# Tuning a minibinder against a DUF1795 protein

The target is a DUF1795 domain-containing protein from Oscillospiraceae.

Target sequence: MIGGNYMLQFAGGRFSAHGVSFTMPDGFYLHDEMFHPFALCCLSPNQRVYITVEIAPDGREVLSGLQALFEENPSLHPASVVRPITVNATRGYDVLYDCNNISYYQARLRFAGGQIVTCIAQCEQQSGMDLRENTAVQALLHTIRAE

Starting binder sequence: MSREQFFIRLLRKLEALPGVRVKELRIEFEPDEVIIDITLVVADDPEDRPVASLRIYEPVEGDLDDIDLDAIAEEAYREWLRGLRPWRRRYA

The predicted pose of the binder on its target:
């Protein structure tokens, strides 16, 4: 079986790949230099919050992947338990953690078609910001949908 | 560069064109070529009427860095300017 074409799209204000789409939060802009090659990046000009979204066509179990994150990366320091979440009827897990003076929030959502969406937000640790409760992060999460 | 960087960089170049808004950018990455579909509108058009629609085929022999994104954006802008001529615009 041919592995299929790799397609990226921006239409109707939405970025999409692999049949999943999302929108950029208000006040953010695209950044093409700082993040993973499969991620679209946003930078808030006023709060220095970076958000990446990675859309994978399939993937392993979300829970075991997040639990393994800390086992495989000792420099990451958990700041919460890995907890179940539901965003617009889509199930996943999230976690807060720290590394090298950077605070991180990661959410992974598993879609019915098999896609795994990974959203990672980060900011300076000393800002004291709760990334899980960040309005832009939550807004972006709630825009993610299957097409 | 990565496929995502290629996409983002082209989108940013198109969005930087004066008076232009991108209605659609679609890029299919195939082994030997990149297929680029661009639809541009006037930034202030409430009906989002397409002014230019282009499909561009770029051969790829291994590295996306060889594709001239400025040239693609310039071609799209030229087509957008042609699409603005009065006989092609609908006046409200």
């Amino acid at each position: 079986m041919i592995g299929g074409n790799y397609m990226l799209q921006f239409a109707g204000g939405r970025f999409s790949a692999h049949g999943v789409s999302f929108t950029m939060p208000d006040g953010f802009y695209l950044h093409d230099e700082m993040f993973h090659p499969f991620a679209l990046c946003c930078l808030s000009p006023n709060q220095r919050v970076y958000i990446t979204v990675e859309i994978a066509p399939d993937g392993r179990e979300v829970l075991s992947g997040l639990q393994a994150l800390f086992e495989e990366n000792p420099s990451l320091h958990p700041a919460s338990v890995v907890r179940p979440i539901t965003v617009n009827a889509t199930r996943g897990y999230d976690v807060l953690y720290d590394c090298n003076n950077i605070s991180y929030y990661q959410a992974r959502l598993r879609f019915a078609g098999g896609q795994i969406v990974t959203c990672i937000a980060q900011c300076e640790q000393q800002s004291g910001m709760d990334l899980r409760e960040n309005t832009a992060v939550q807004a972006l999460l709630h825009t993610i949908r299957a097409e | 560069m990565s496929r995502e960087q290629f996409f983002i960089r082209l989108l940013r170049k198109l969005e930087a064109l004066p008076g232009v808004r991108v209605k659609e950018l679609r890029i299919e990455f195939e082994p030997d070529e990149v297929i680029i579909d661009i639809t541009l509108v006037v930034a202030d058009d409430p009906e989002d009427r397409p002014v230019a629609s282009l499909r561009i085929y770029e051969p790829v022999e291994g590295d996306l860095d060889d594709i001239d994104l400025d040239a693609i954006a310039e071609e799209a802008y030229r087509e957008w300017l042609r699409g603005l001529r009065p006989w092609r615009r609908r006046y409200a």

All structures and outcomes here are computed predictions, and none comes from an experiment.

## Round 1: E24→Q, I27→F

Q: What happens when the binder's first strand loses a charge and gains an aromatic ring?

A: The variant scores below the start, which remains the running best. Q24, like the glutamate, hydrogen-bonds to target Q9 and touches target A11, while F27 keeps the backbone bond to target L8. These preserved contacts do not explain the drop.

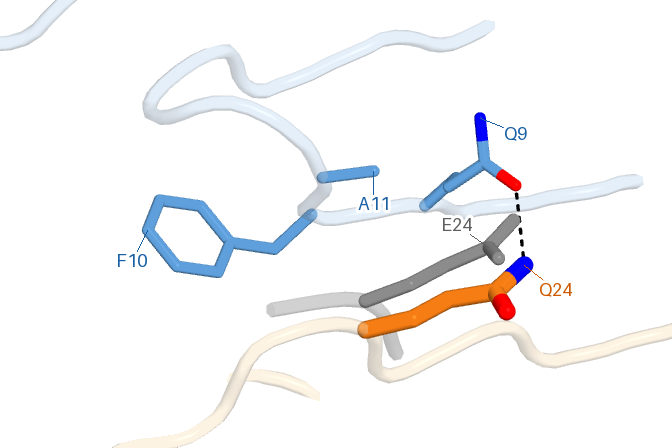
E24→Q beside target Q9, F10 and A11, with the old side chain gray, the new one orange and target residues blue. The close-ups each come from a single predicted structure, whose polar contacts are dashed; a bond that most other predictions lack is treated as absent in the text.

## Round 2: R12→K, K23→E, E24→L, R26→Q

Q: How does one change in the first helix fare alongside three in the first strand?

A: It scores above the start, and all four changes carry forward. K12 keeps the salt bridge to target D32 and adds a hydrogen bond to the backbone of target L30. E23 gains a backbone bond to target G12. L24 lies against target Q9 and A11, while Q26 takes over hydrogen bonding to that Q9. Any of these could contribute.

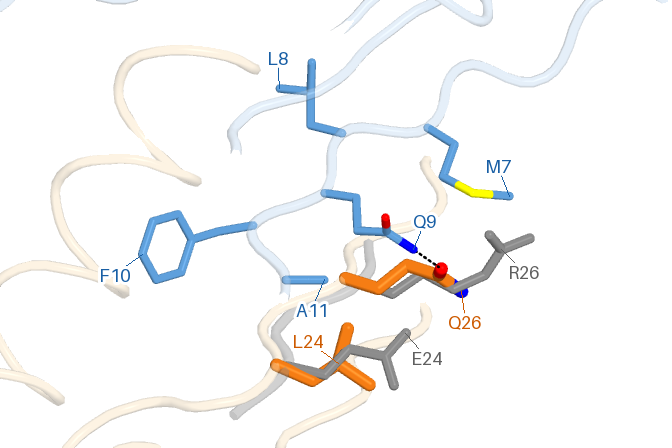
R26→Q and E24→L along target residues M7 to A11.

## Round 3: S2→G, E4→K, L24→N, E28→W

Q: What follows from two changes near the binder's N-terminus and two in its first strand?

A: The result scores below the running best. K4 loses the glutamate's hydrogen bond to target Y6, bonding to the backbone of target F38 instead. N24 trades packing for a hydrogen bond to target Q9, and W28 leaves target N5 for M7. The new contacts apparently fail to repay the losses.

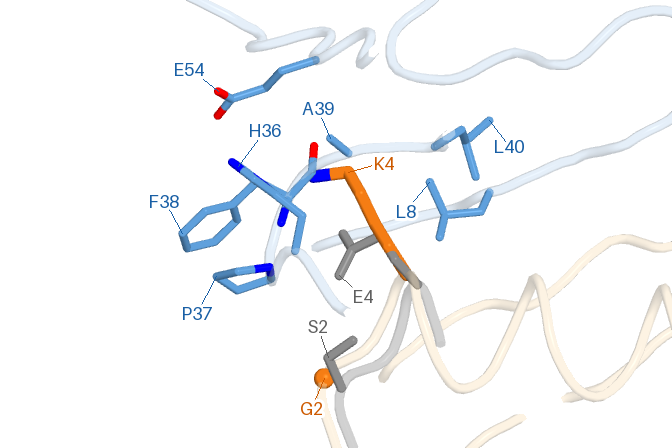
E4→K and S2→G near target P37, F38 and A39.

## Round 4: I8→N, R9→N

Q: How do two neighboring asparagines suit the first helix?

A: They score far below the running best. I8 nestled against target L30, D32 and L40, and R9 formed a salt bridge with that D32. N8 only grazes the target, and N9 makes no lasting contact. Short, neutral, polar asparagine probably replaces neither hydrophobic bulk nor a long positive side chain.

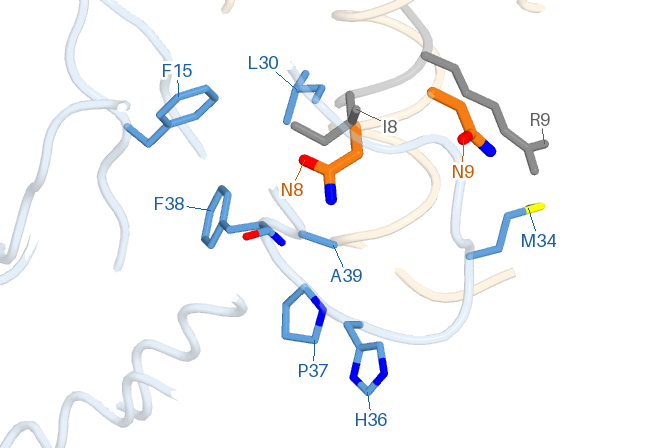
I8→N and R9→N with target F15, L30, M34 and A39.

## Round 5: E23→D, I27→W, E28→R, F29→Q

Q: What if four changes all fall in the first strand?

A: This design scores below the running best. Q29 gives up the phenylalanine's packing against target Y6 and L8, along with its backbone bond to that Y6. D23 loses the bond to target G12. Although W27 adds a backbone bond to target M7, the strand pairing seems to loosen at both ends.

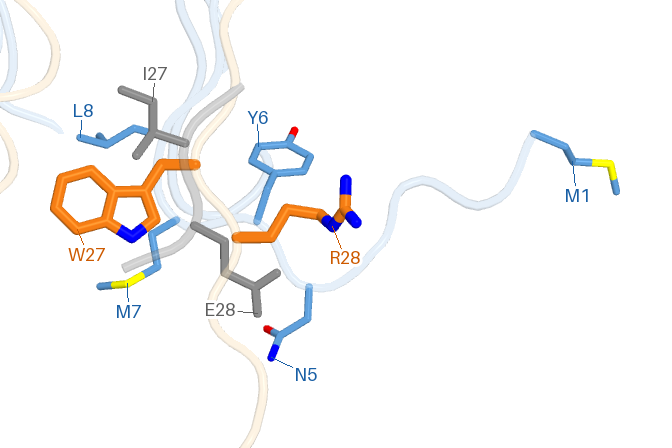
E28→R and I27→W beside target N5, Y6, M7 and L8.

## Round 6: R9→Q, Q26→W

Q: Where do a helix glutamine and a strand tryptophan leave the design?

A: It scores far below the running best. Binder Q9 loses the salt bridge to target D32. W26 still rests on target M7 and Q9 but makes no hydrogen bond there. Either lost polar interaction could matter.

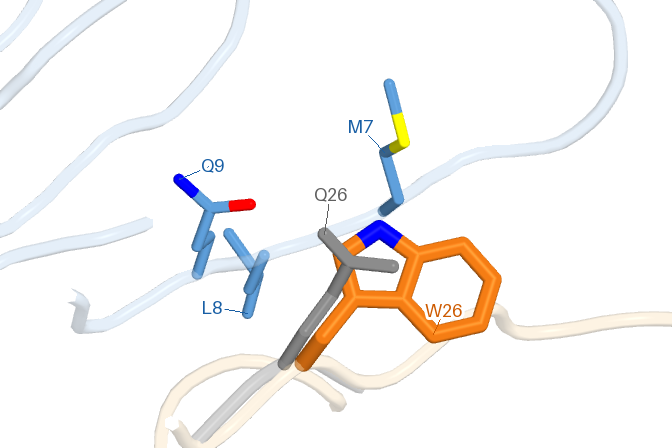
Q26→W next to target M7, L8 and Q9.

## Round 7: R9→Q, E23→L, I27→V, F29→M

Q: And if that glutamine comes with three hydrophobic replacements in the strand?

A: Again the variant scores far below the running best. Position 9 lets go of target D32, and L23 loses the backbone bond to target G12. V27 and M29 preserve their backbone bonds, but methionine misses target L8, which the phenylalanine reached.

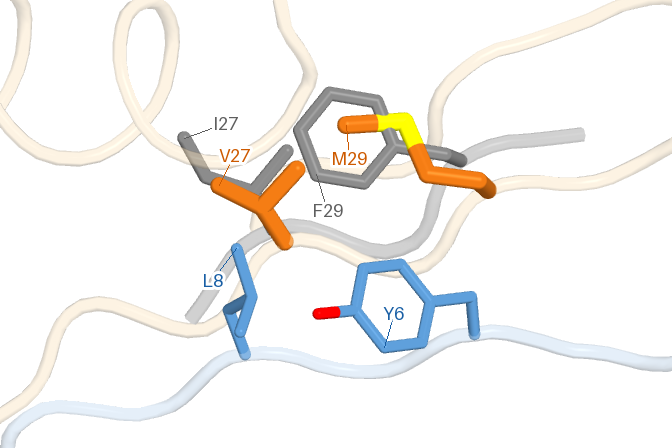
F29→M and I27→V with target Y6 and L8.

## Round 8: I8→K, L11→I, E15→Y, E23→R

Q: What comes of reworking three helix positions and placing arginine in the strand?

A: The combination scores far below the running best. K8 abandons target L30 and L40, plausibly because a charge suits those leucines poorly. I11 retains target F10 but loses target F15 and L30. Y15 gains packing against that F10, and R23 keeps the bond to target G12, so suspicion falls on positions 8 and 11.

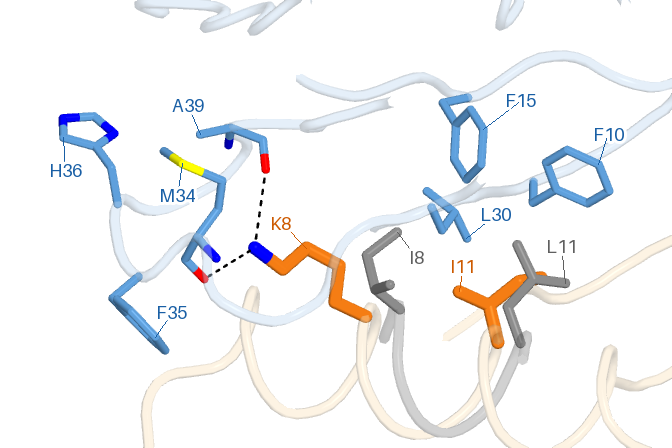
I8→K and L11→I among target F10, F15, L30 and M34.

## Round 9: R3→D, P86→A

Q: What does reversing a charge in the first helix and removing a proline from the second do?

A: The pair scores above the running best, and both changes are kept. D3 touches target Y6 as arginine did, and position 86 has no lasting target contact before or after. The contacts leave the gain unexplained, though aspartate generally suits a helix's beginning and alanine favors helices more than proline.

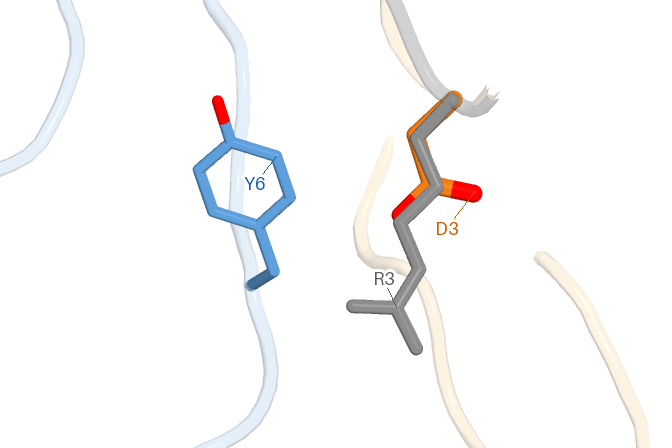
R3→D beside target Y6.

## Round 10: D3→V, R9→D, K12→Y, I27→Y

Q: How does the binder respond to replacing three charged helix residues and a strand isoleucine?

A: It scores far below the running best, and cannot be placed reliably on the target, so its new contacts are unknown. R9 and K12 both met target D32 before. Removing both positive charges and adding a negative one may repel that aspartate.

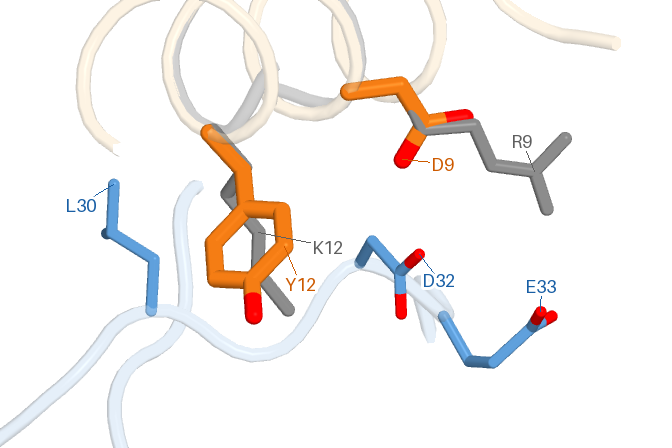
K12→Y and R9→D, laid onto the earlier design's pose, near target L30, D32 and E33.

## Round 11: E4→K, E23→R, L25→F, F29→V

Q: What if two glutamates turn positive while two hydrophobic strand residues change size?

A: This set scores far below the running best. In the helix, K4 loses the hydrogen bond to target Y6. R23 loses the bond to target G12, although it held in round 8. F25 and V29 keep their backbone pairing, but the small valine no longer reaches target L8.

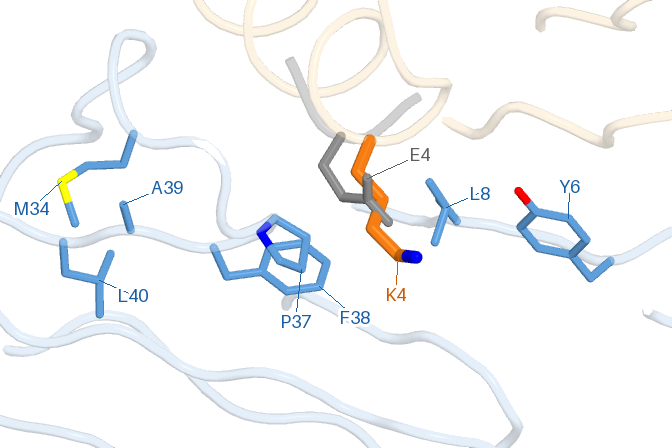
E4→K near target Y6, P37 and F38.

## Round 12: L11→I, L24→K, E28→R, F29→Q

Q: How does isoleucine in the helix combine with three polar replacements in the strand?

A: Together they score far below the running best. I11 again misses target F15, suggesting that side-chain branching matters here. Q29 disengages from target Y6 and L8, R28 loses the hydrogen bond to target N5, and K24 shifts from target Q9 to A11.

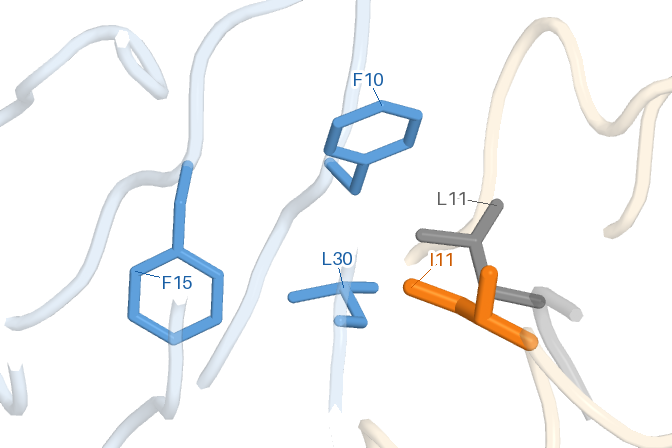
L11→I with target F10, F15 and L30.

## Round 13: D3→I, E15→A, E30→Q, E61→R

Q: What is the effect of removing four negative residues across the first helix, first strand and a loop?

A: The design scores below the running best. I3 still meets target Y6, but Q30 loses the hydrogen bond to target N5, as does the unchanged E28. A15 and R61 make no lasting target contact. Releasing that end of the strand may be the cost.

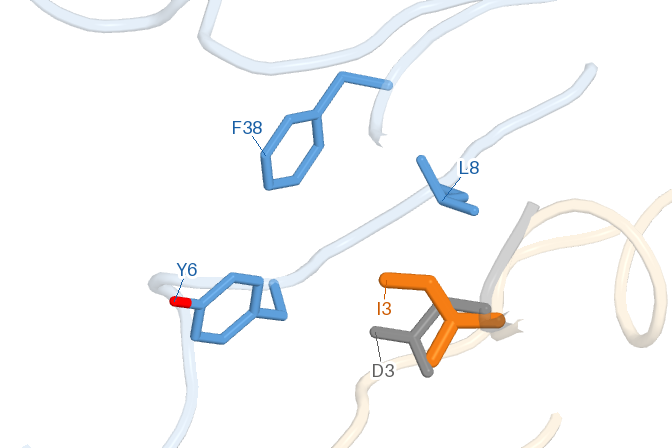
D3→I near target Y6, L8 and F38.

## Round 14: F7→Y, E30→D

Q: What about adding a hydroxyl in the helix and shortening an acidic side chain in the strand?

A: These changes score far below the running best. Y7 keeps the ring's contacts with target L8, Q9, F10 and F15, and even hydrogen-bonds to the backbone of that F10. However, D30 loses the bond to target N5, and binder L11 leaves target L30. A hydroxyl may fit poorly in this hydrophobic patch, but its effect is not isolated.

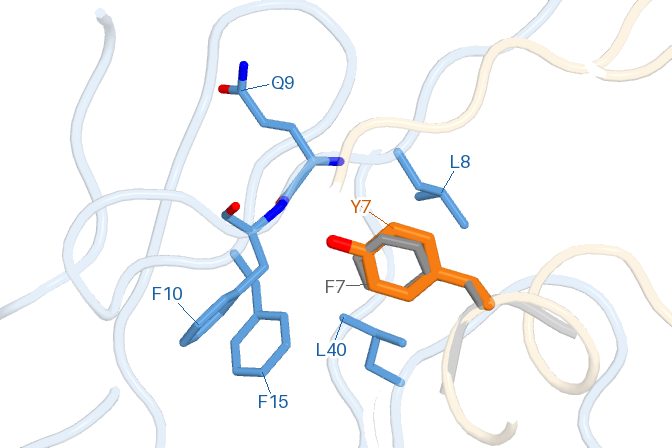
F7→Y among target L8, Q9, F10, F15 and L40.

## Round 15: P59→A, R85→P

Q: What happens when the third strand loses a proline and the second helix gains one?

A: The variant scores about level with the running best and is not kept. Neither position engages the target before or after, which fits the outcome.

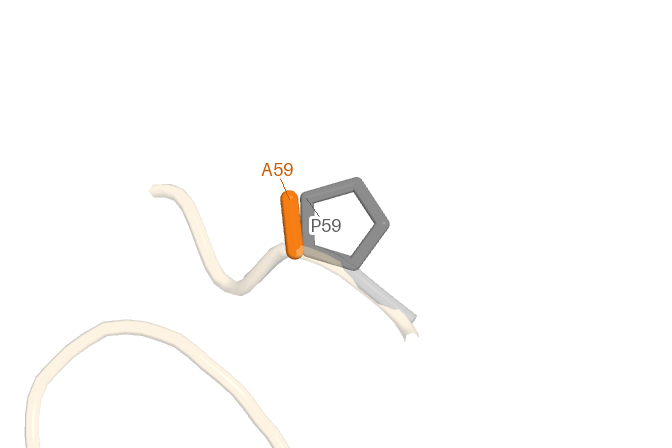
P59→A, with no target residue close enough to draw.

## Round 16: E4→M, Q5→Y

Q: How do methionine and tyrosine fare early in the first helix?

A: They score roughly even with the running best, which stays. M4 exchanges the hydrogen bond to target Y6 for packing against target L8, F38, A39 and L40, while Y5 loses contact with target M34. Hydrophobic packing may compensate for the missing bond.

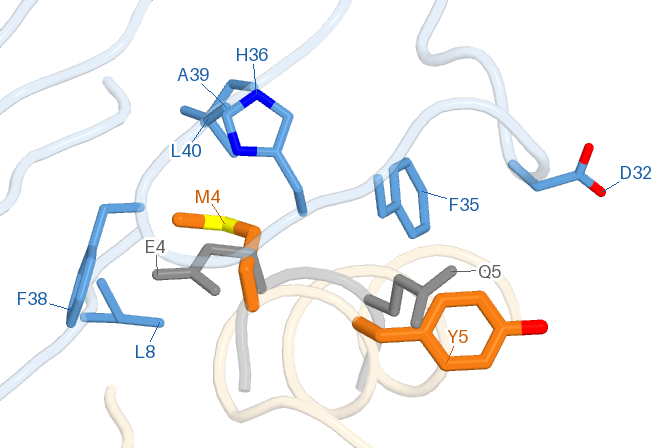
E4→M and Q5→Y near target L8, D32, F38, A39 and L40.

## Round 17: K12→L, E23→Q

Q: What if the first helix and first strand each give up a charge?

A: The design scores about the same as the running best, and neither change carries forward. L12 lies against target L30 and D32 without lysine's hydrogen bond or salt bridge, suggesting those are replaceable. Q23 preserves the backbone bond to target G12.

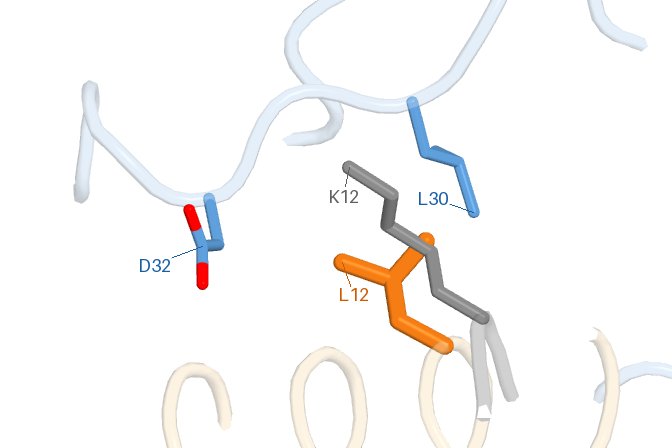
K12→L beside target L30 and D32.

## Round 18: D3→R, E15→Q, L24→M, Q26→R

Q: What comes of restoring two original arginines, with one more change each in helix and strand?

A: The result scores below the running best. R26 still touches target M7 and Q9 but lacks glutamine's hydrogen bond, and M24 moves from target Q9 to A11. R3 stays against target Y6, while Q15 loses a glancing contact with target F10. The drop is consistent with rounds 2 and 9 without singling out a cause.

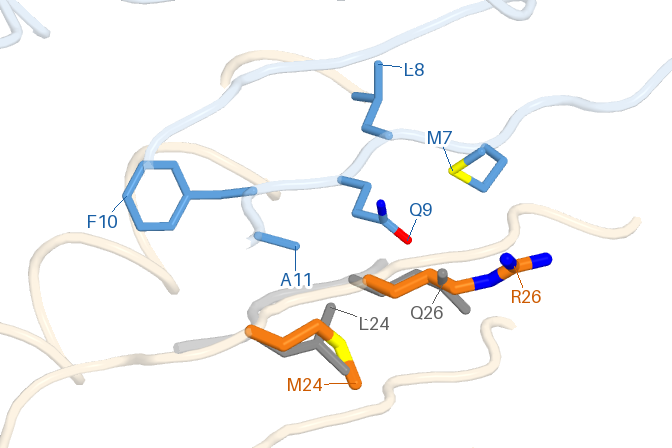
Q26→R and L24→M along target residues M7 to A11.

## The final design

The overall best comes from round 9 and carries R3→D, R12→K, K23→E, E24→L, R26→Q and P86→A. It scores above the start, and its interface is predicted with confidence.

Final sequence: MSDEQFFIRLLKKLEALPGVRVELLQIEFEPDEVIIDITLVVADDPEDRPVASLRIYEPVEGDLDDIDLDAIAEEAYREWLRGLRAWRRRYA

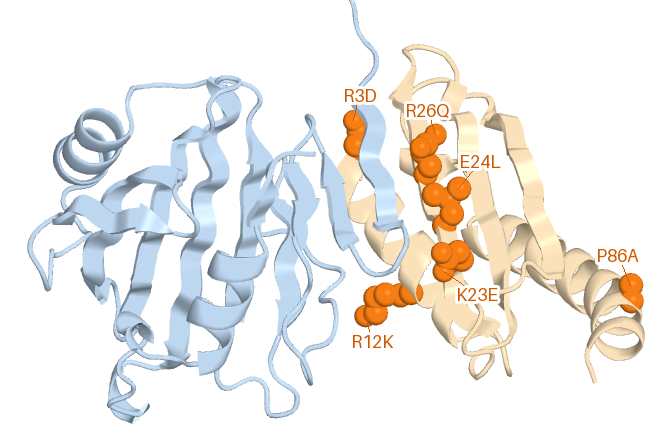
The final complex, with the target pale blue, the binder pale orange and side chains that differ from the start as orange spheres.

## What this target wants

The predictions favor a binder strand running along target N5 to G12, beside a helix covering the target's hydrophobic L8, F10, F15, L30 and L40. Because changes always came in groups, individual preferences are inferences.

On the binder's helix, they favor hydrophobic F7, I8 and L11, with R9 beside target D32. Every variant altering any of these scores far below the running best. Position 3 does well with aspartate, position 4 accepts glutamate or methionine, and position 12 lysine or leucine.

On the binder's strand, they favor backbone pairing at positions 23, 25, 27 and 29. Useful side chains appear to be L24 and a hydrogen-bonding Q26 at target Q9, aromatic F29 against target Y6 and L8, and E28 and E30 reaching target N5.

The predictions argue against polar groups at binder positions 7 and 8, removing R9, isoleucine at 11, lysine at 4 and giving up the ring at 29.